# Fitting a minibinder to glycinamide ribonucleotide synthetase

How does a small protein grip a surface where greasy side chains lie scattered among charges and exposed backbone? This site on glycinamide ribonucleotide synthetase from Gammaproteobacteria poses that problem: covering its nonpolar patches can also cut polar groups off from water, and those groups then need new partners. All structures and binding effects here come from computation, and none has been measured.

Target sequence: MPVQDYNLDRLDSENQDYCCTIVLAAKGYPESYKKDFFIDLSSIRENENVKIFHSGTSMHNSKIKAIGGRILSVNVYSKNKKEAVTKAYNTIKAIRCYEDEEFSVENNDYVFYREDIGQ

Starting binder, 63 residues: QNPDEPVIEFKNGSKIFALKIGDKIRFALTDKDGRIISISRPIKNAKQMREYIRLAREYVENQ

The predicted pose of the binder on its target:
């Protein structure tokens, strides 16, 4: 079992009917996009049903730095489709972006995600 | 310990870091260049820490 699936080790897939996945991307991807800004996940409440999968991120001085066009995905599992979608959007909206590793200069215009999933 | 230093460094250069996100402690596995492979959910006890380390070692040994 890969370490990327650590957060899924207790998921009972037979009882989970829906998964909502929202990709966080660098604004402008796949064309020109901002790199080397910082991602604050401190407001995210991950559990067996709410998972973050990393794609284009790296560790920098104990902070998460965005280094790729596809940054990460938010993945929410629920028996209820509307609940999965609602919680996925609430989760991704709580991600904050900063120009600097000290989290002094917030700039959430560096990222985007599809806003029409589950409609 | 110093949060900027890895808790574990593997022979192939992969590393495990402890990091604080909010008030919770997590572990991250990176490759030799620092790209994040995985970040755990909040680690509440030694059992969860050992399980994450076990999975990380398995991943590294199968590369």
């Amino acid at each position: 079992m890969p370490v990327q699936d650590y957060n899924l080790d207790r998921l009972d897939s037979e009882n989970q009917d829906y998964c909502c996945t929202i990709v966080l991307a660098a604004k402008g991807y796949p064309e020109s996009y901002k790199k080397d800004f910082f991602i604050d996940l401190s407001s995210i409440r991950e559990n067996e049903n709410v998972k973050i999968f990393h794609s284009g991120t790296s560790m920098h001085n104990s902070k998460i730095k965005a280094i790729g066009g596809r940054i990460l995905s938010v993945n929410v599992y629920s028996k209820n489709k509307k609940e999965a979608v609602t919680k996925a959007y609430n989760t991704i909206k709580a991600i904050r972006c900063y120009e600097d590793e000290e989290f002094s200069v917030e700039n959430n215009d560096y990222v985007f995600y599809r806003e029409d999933i589950g409609q | 310990q110093n949060p900027d230093e890895p808790v574990i460094e593997f022979k192939n250069g992969s590393k495990i870091f402890a990091l604080k996100i909010g008030d919770k402690i997590r572990f991250a596995l990176t490759d030799k260049d620092g790209r994040i492979i995985s970040i755990s959910r909040p680690i509440k006890n030694a059992k969860q820490m050992r399980e994450y380390i076990r999975l990380a070692r398995e991943y590294v040994e199968n590369q």

Each candidate is made from, and compared with, the template, meaning the best design so far. Target residues are always marked as such; all others belong to the binder.

## The fourth strand and its surroundings

The first candidate combines G34N, S38H and I39Y, and predicted binding falls sharply. In the template, loop residue G34 pairs its backbone with target M59. On the fourth strand, S38 hydrogen-bonds to the backbone of target V3, and I39 rests against target H54 and I64. The candidate cannot be placed reliably on the target. Larger rings may crowd the strand, but no edit can be singled out.

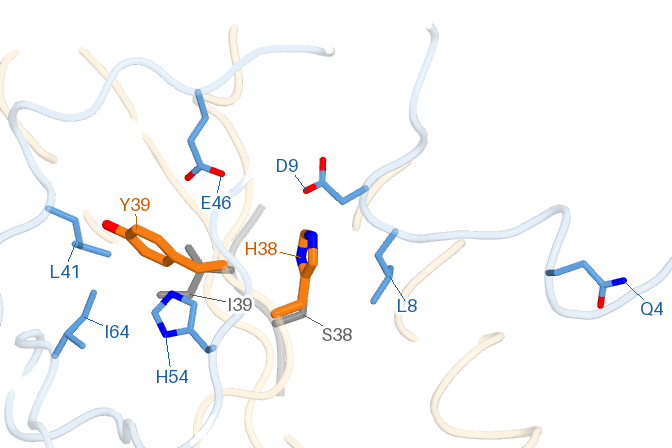
I39Y and S38H near target Q4, L8, D9, H54 and I64, with old side chains gray, new ones orange and target residues blue. Only one of the repeated predictions is pictured each time, with dashes for its possible hydrogen bonds; the discussion ignores those that don't recur across predictions.

The modelled interaction of the G22I, R26F and E58D variant loses much of the template's strength. Loop residue G22 only grazes target S42, as helix residue E58 does target M1, while R26 on the third strand forms a salt bridge with target E46. Phenylalanine cannot supply that charge, and isoleucine may strain a loop built around glycine. With no dependable bound structure, both explanations are tentative.

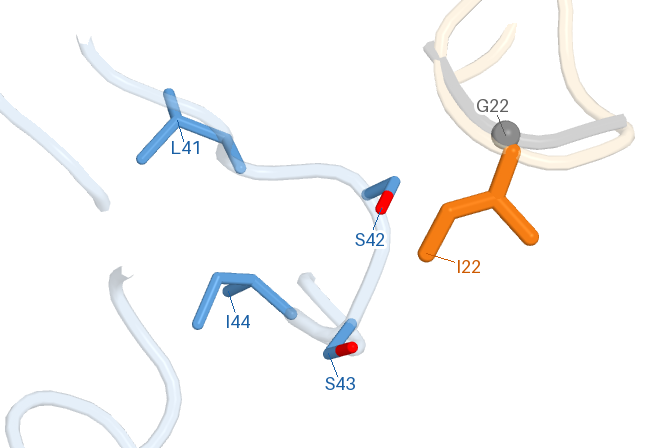
G22I, laid onto the template's pose, beside target L41, S42 and I44.

When R26M, I36M and Q48M enter the template, predicted binding declines steeply. Besides removing the salt bridge, these edits alter Q48, a helix residue hydrogen-bonded to target Y6, and I36, a loop residue nestled among target H54, T57, S58, M59 and I64. Flexible methionine may fill that hollow less well than branched isoleucine, though the candidate's placement is too uncertain to tell.

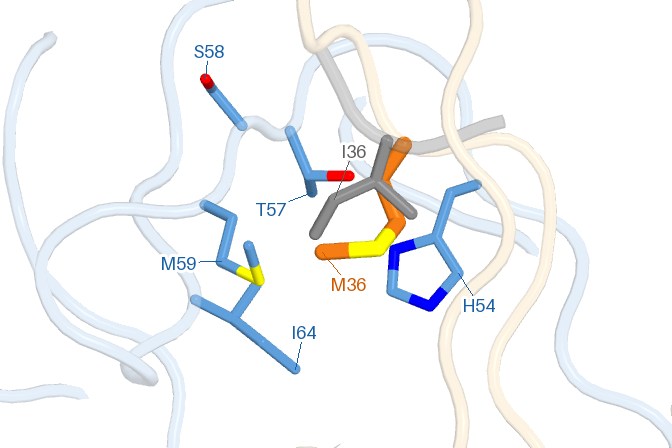
I36M among target H54, T57, S58, M59 and I64.

## The loops around target M59

With R35F alone, binding is predicted to be far weaker than the template's. R35 reaches from its loop to hydrogen-bond with the backbone of target S55. A phenyl ring has no donor to offer, and the candidate finds no convincing binding position. This spot appears to call for a polar side chain.

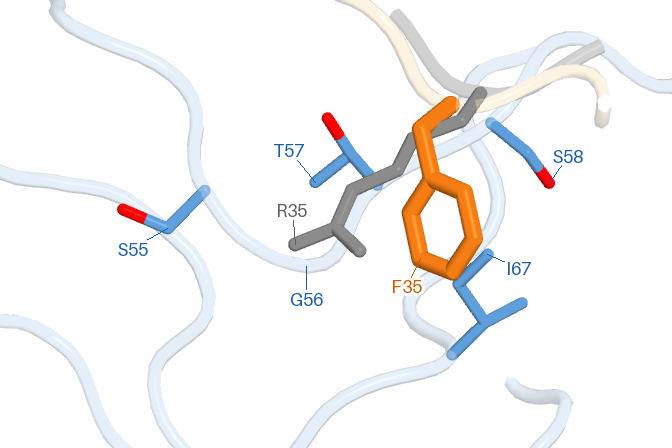
R35F near target S55, G56, T57 and I67.

Against the target, G34N, I39L and Y52V make for an essentially unchanged binder in the prediction. N34 retains the backbone bond to target M59. L39 keeps target H54 but lets go of target I64, and the short V52 loses the helix tyrosine's contacts with target V3 and Y6. Elsewhere, I37 and S38 release target Q4 and V3, while L19 gains target I64 and A28 gains target M59. Gains and losses may cancel.

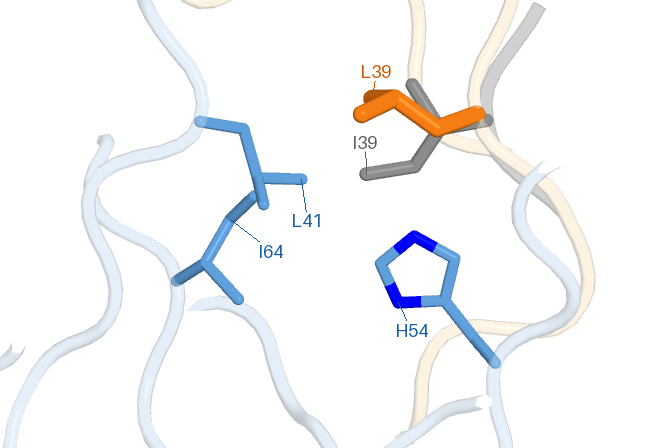
I39L beside target L41, H54 and I64.

Once D4T is introduced, the design becomes a much weaker predicted binder. Threonine still touches target N61 from the binder's opening loop, but the aspartate's hydrogen bond to target S62 is gone. Farther away, S40 and Q48 lose target Y6, and R41 loses its backbone bond to target N7. The carboxylate may therefore help position the whole binder.

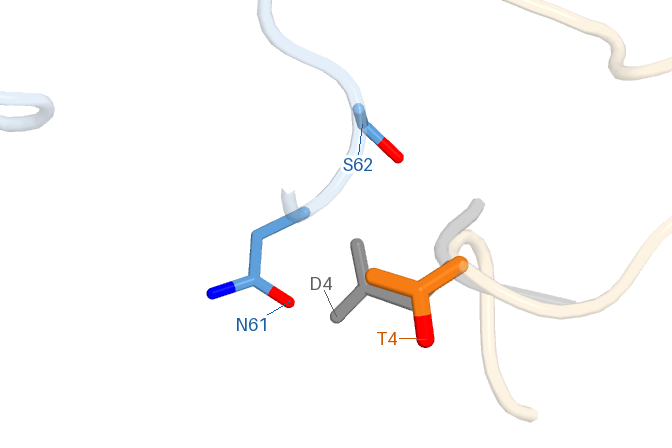
D4T next to target N61 and S62.

Next comes G34N by itself, and predicted binding moves upward. The backbone bond to target M59 persists, A28 gains contact with that methionine, and S38 loses its hold on target V3. These contacts do not clearly explain the gain. Asparagine tolerates many turn shapes that glycine adopts while being less flexible, so it may steady the loop. The result also suggests that I39L and Y52V together offset this benefit earlier. G34N joins the template.

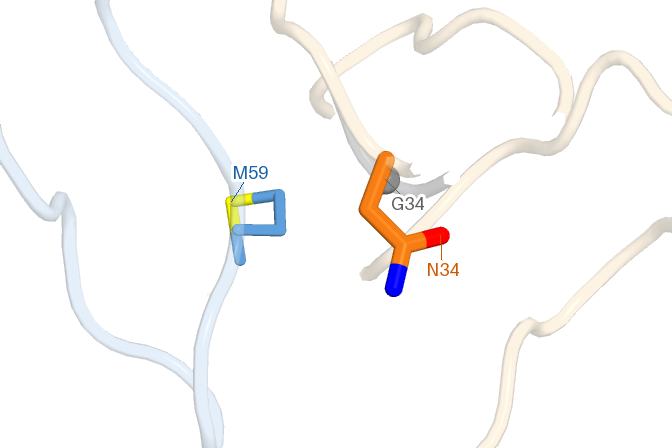
G34N beside target M59.

## The sheet face and the neighboring helix

The interaction made by the T30V, S38Y and R41L variant is computed to gain strength over the template. On the third strand, V30 touches target M59 as threonine did, now with an entirely nonpolar side chain. Where S38 hardly reached the target, Y38 lies against target V3, L8, D9, K51 and F53 and hydrogen-bonds to target D9. Tyrosine suits such mixed surroundings, offering a broad ring and a polar tip.

In the following loop, L41 gives up arginine's bonds to target N7 for a backbone bond to target D9, and also contacts target E46, N47, E48 and K51. Even charged residues have carbon stems for leucine to lean on. The binder shifts, and the backbone of I39 bonds to target K51. Credit cannot be divided among the edits, and all three are carried forward.

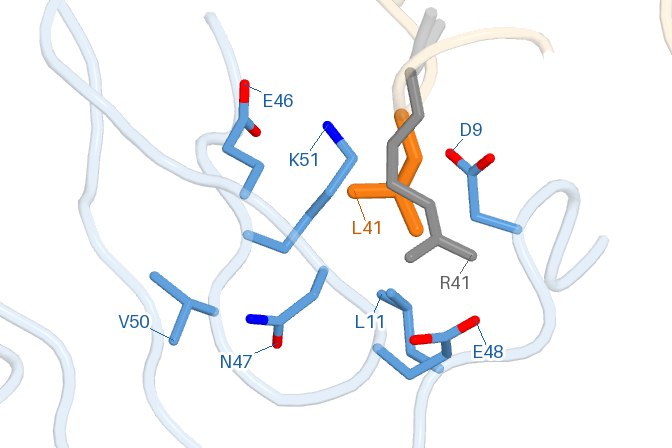
R41L among target D9, E46, N47, E48 and K51.

When F17L is introduced, predicted binding drops heavily. Leucine on the second strand still meets target M59, but L19 loses target S62, I37 loses target V3, and Y38 loses target K51. Aromatic rings pair well with methionine, and this ring may also brace the sheet in a way the smaller leucine cannot.

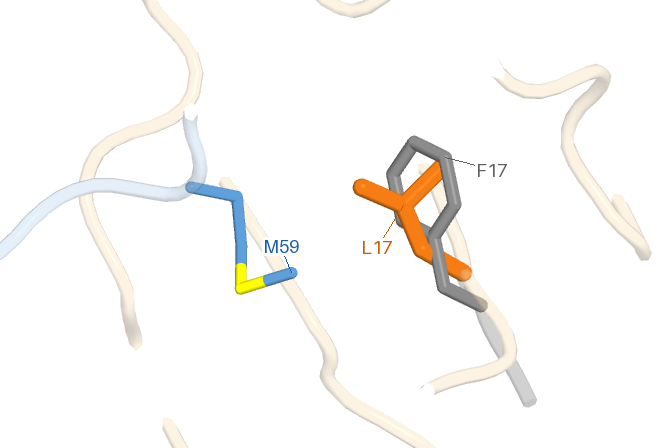
F17L against target M59.

With R26S, Y38V and Y59L, modelled binding comes out far below the template's. None of the shorter side chains holds the target steadily. The salt bridge to target E46 disappears, along with Y38's broad patch and the contacts of helix residue Y59 with target V3 and Y6. The binder moves, and I39 and L41 lose their backbone bonds to the target. Any of these losses could contribute.

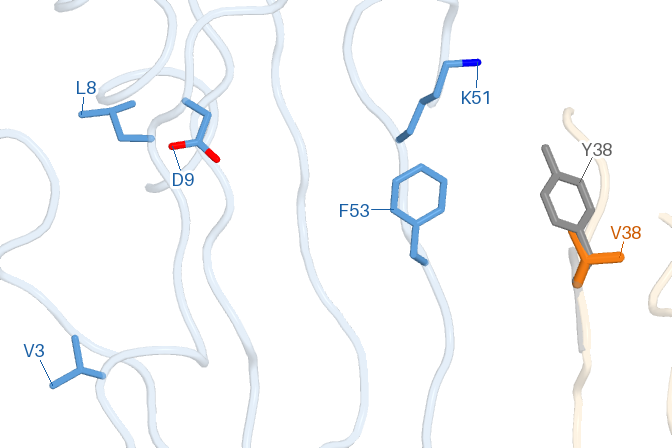
Y38V near target V3, L8, D9, K51 and F53.

L55I makes for a binder of about the same predicted strength. This helix position keeps target L8 and adds target Y6, while binder L41 loses target E48. Either nonpolar isomer seems adequate, and the template retains leucine.

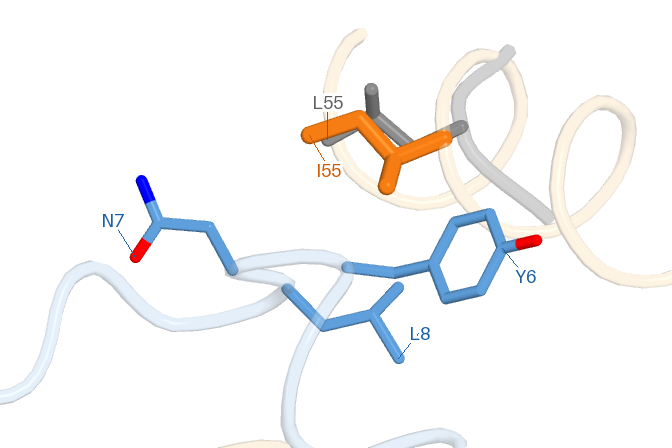
L55I beside target Y6, N7 and L8.

Once R26P, L41V and Y59Q are in place, the design is expected to bind far more weakly. No trustworthy complex emerges, so the explanation rests on chemistry. Proline removes the charge facing target E46 and fits poorly in strands, valine shortens the reach toward target E48 and K51, and glutamine takes away the ring on target V3 and Y6.

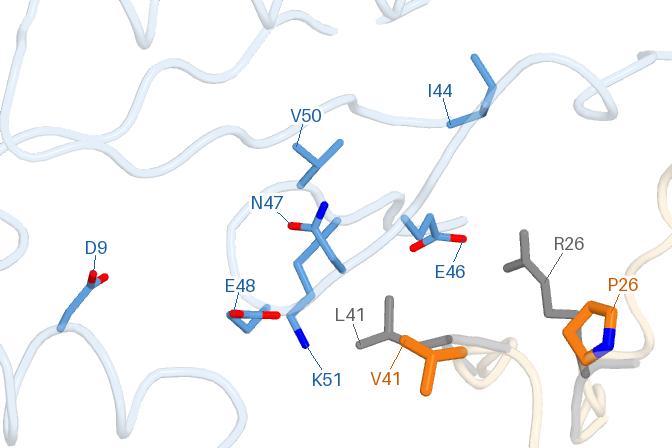
L41V and R26P near target D9, E46, N47, E48 and K51.

For I36L, Y52W and L55M together, the predicted direction is steeply downward. In the template, I36 fills the hollow by target H54 and I64, while Y52 and L55 both meet target L8. The replacements are all hydrophobic, yet the candidate's position on the target is unresolved. Shape may matter as much as greasiness, although the responsible edit is unknown.

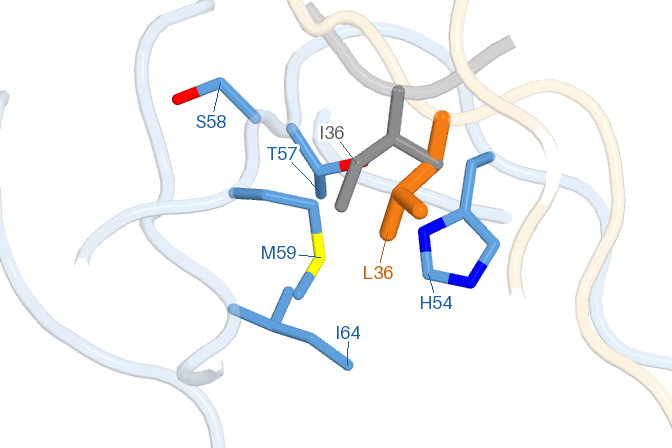
I36L among target H54, T57, S58, M59 and I64.

## The flanking loops and the end of the helix

The modelled interaction of the L41W variant loses strength against the template. Tryptophan keeps target N47, E48 and K51 but loses target E46 and D9, including the backbone bond to the latter. The bulky ring probably keeps the loop from settling as closely.

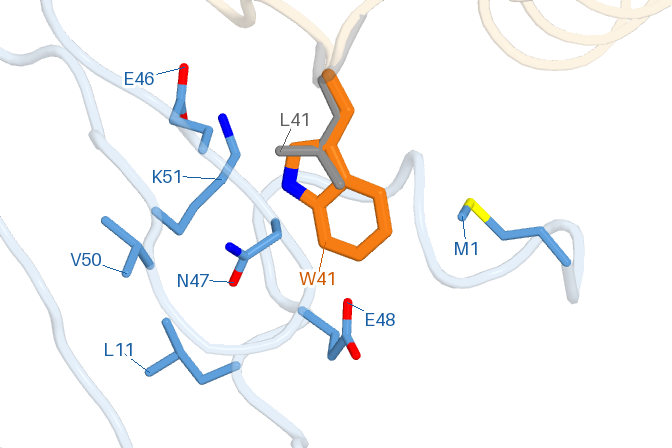
L41W near target E46, N47, E48 and K51.

When Q63S is introduced, predicted binding holds steady. The terminal glutamine only brushes target M1, and serine makes no lasting contact. E51 loses its salt bridge to target R10 and E58 loses target Y6, which suggests that these peripheral contacts add little. The template stays as it is.

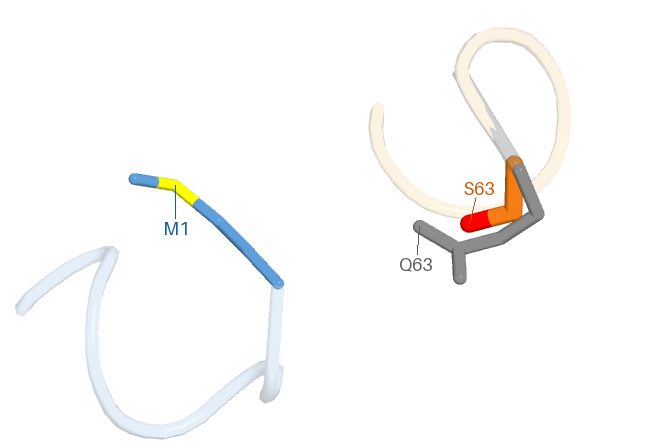
Q63S near target M1.

With L41P, Y59R and V60L, computed binding comes out much weaker. P41 and R59 lose their predecessors' contacts, and position 60 stays clear of the target as before. The binder shifts: L19 and A28 gain target I64 and M59, but Y38 loses target V3 and its bond to target D9. Proline may distort the loop, and arginine may be a poor substitute for an aromatic ring.

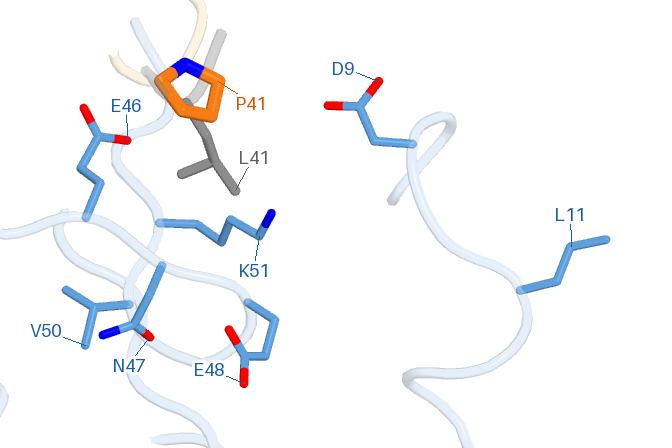
L41P near target D9, E46, N47, E48 and K51.

Against the target, I21V, N34S and R35Q make for a far worse predicted binder. S34 and Q35 preserve the hydrogen bonds to target M59 and S55, and Q35 adds target I67. However, V21 on the second strand no longer reaches target L41 and S42, F17 and V30 lose target M59, and I39 loses target I64. Retained hydrogen bonds apparently cannot make up for looser nonpolar packing.

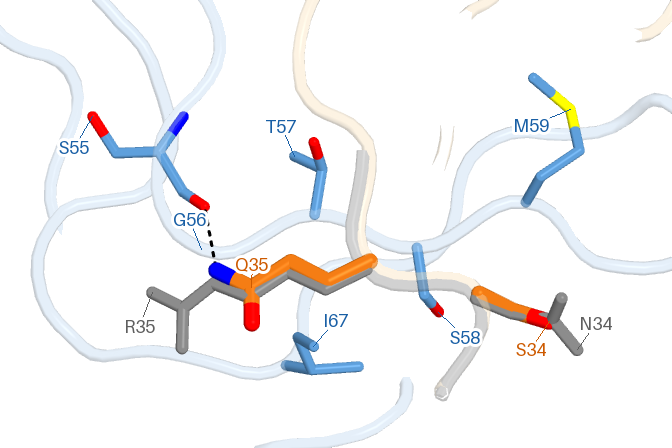
R35Q and N34S near target S55, T57, M59 and I67.

Once Y59N is introduced, the design becomes a much weaker binder in the prediction. Asparagine fails to hold target V3 and Y6. I37 also loses target V3, and Y38 loses target V3 and L8. Leucine, glutamine and arginine at this position accompanied large losses too, and this single edit suggests that the ring helps hold a whole nonpolar cluster together.

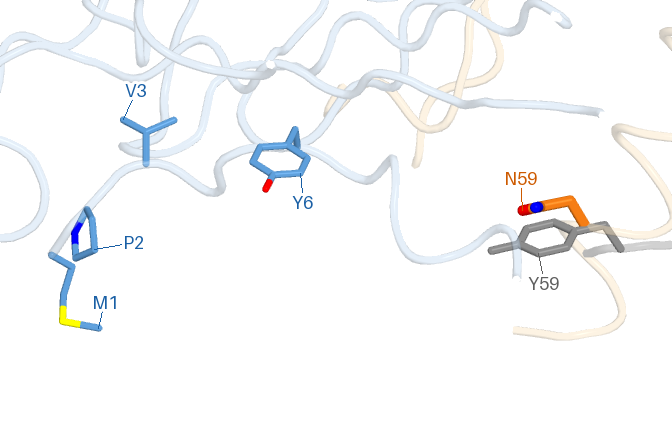
Y59N near target M1, P2, V3 and Y6.

## What the site asks of a binder

The best design carries T30V, G34N, S38Y and R41L. Its interface is modelled with confidence, and it is predicted to bind far better than the starting binder.

Final sequence: QNPDEPVIEFKNGSKIFALKIGDKIRFALVDKDNRIIYISLPIKNAKQMREYIRLAREYVENQ

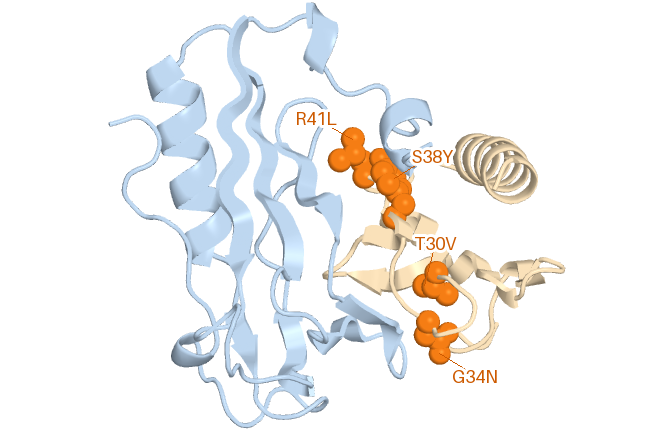
The final complex, with the target pale blue, the binder pale orange and side chains that differ from the start as orange spheres.

The predictions favor two well-covered patches. Around target M59 and I64, they favor aromatic F17, asparagine in the loop at 34, and branched nonpolar residues at 30, 36 and 39. Around target V3, Y6 and L8, they favor tyrosines at 38 and 59, with leucine or isoleucine at 55. Beside these patches, a medium-sized leucine at 41 lets the backbone bond to target D9.

The favored polar partners are D4 for target S62, R35 for the backbone of target S55, and R26 for target E46. Support for V30, R26, I36, Y38 and I39 comes only from combined edits.

The predictions argue against giving up the rings at 17 and 59, putting tryptophan at 41, or removing the hydrogen-bonding groups at 4 and 35. Even where an edit keeps its own contact, it can loosen others across the interface.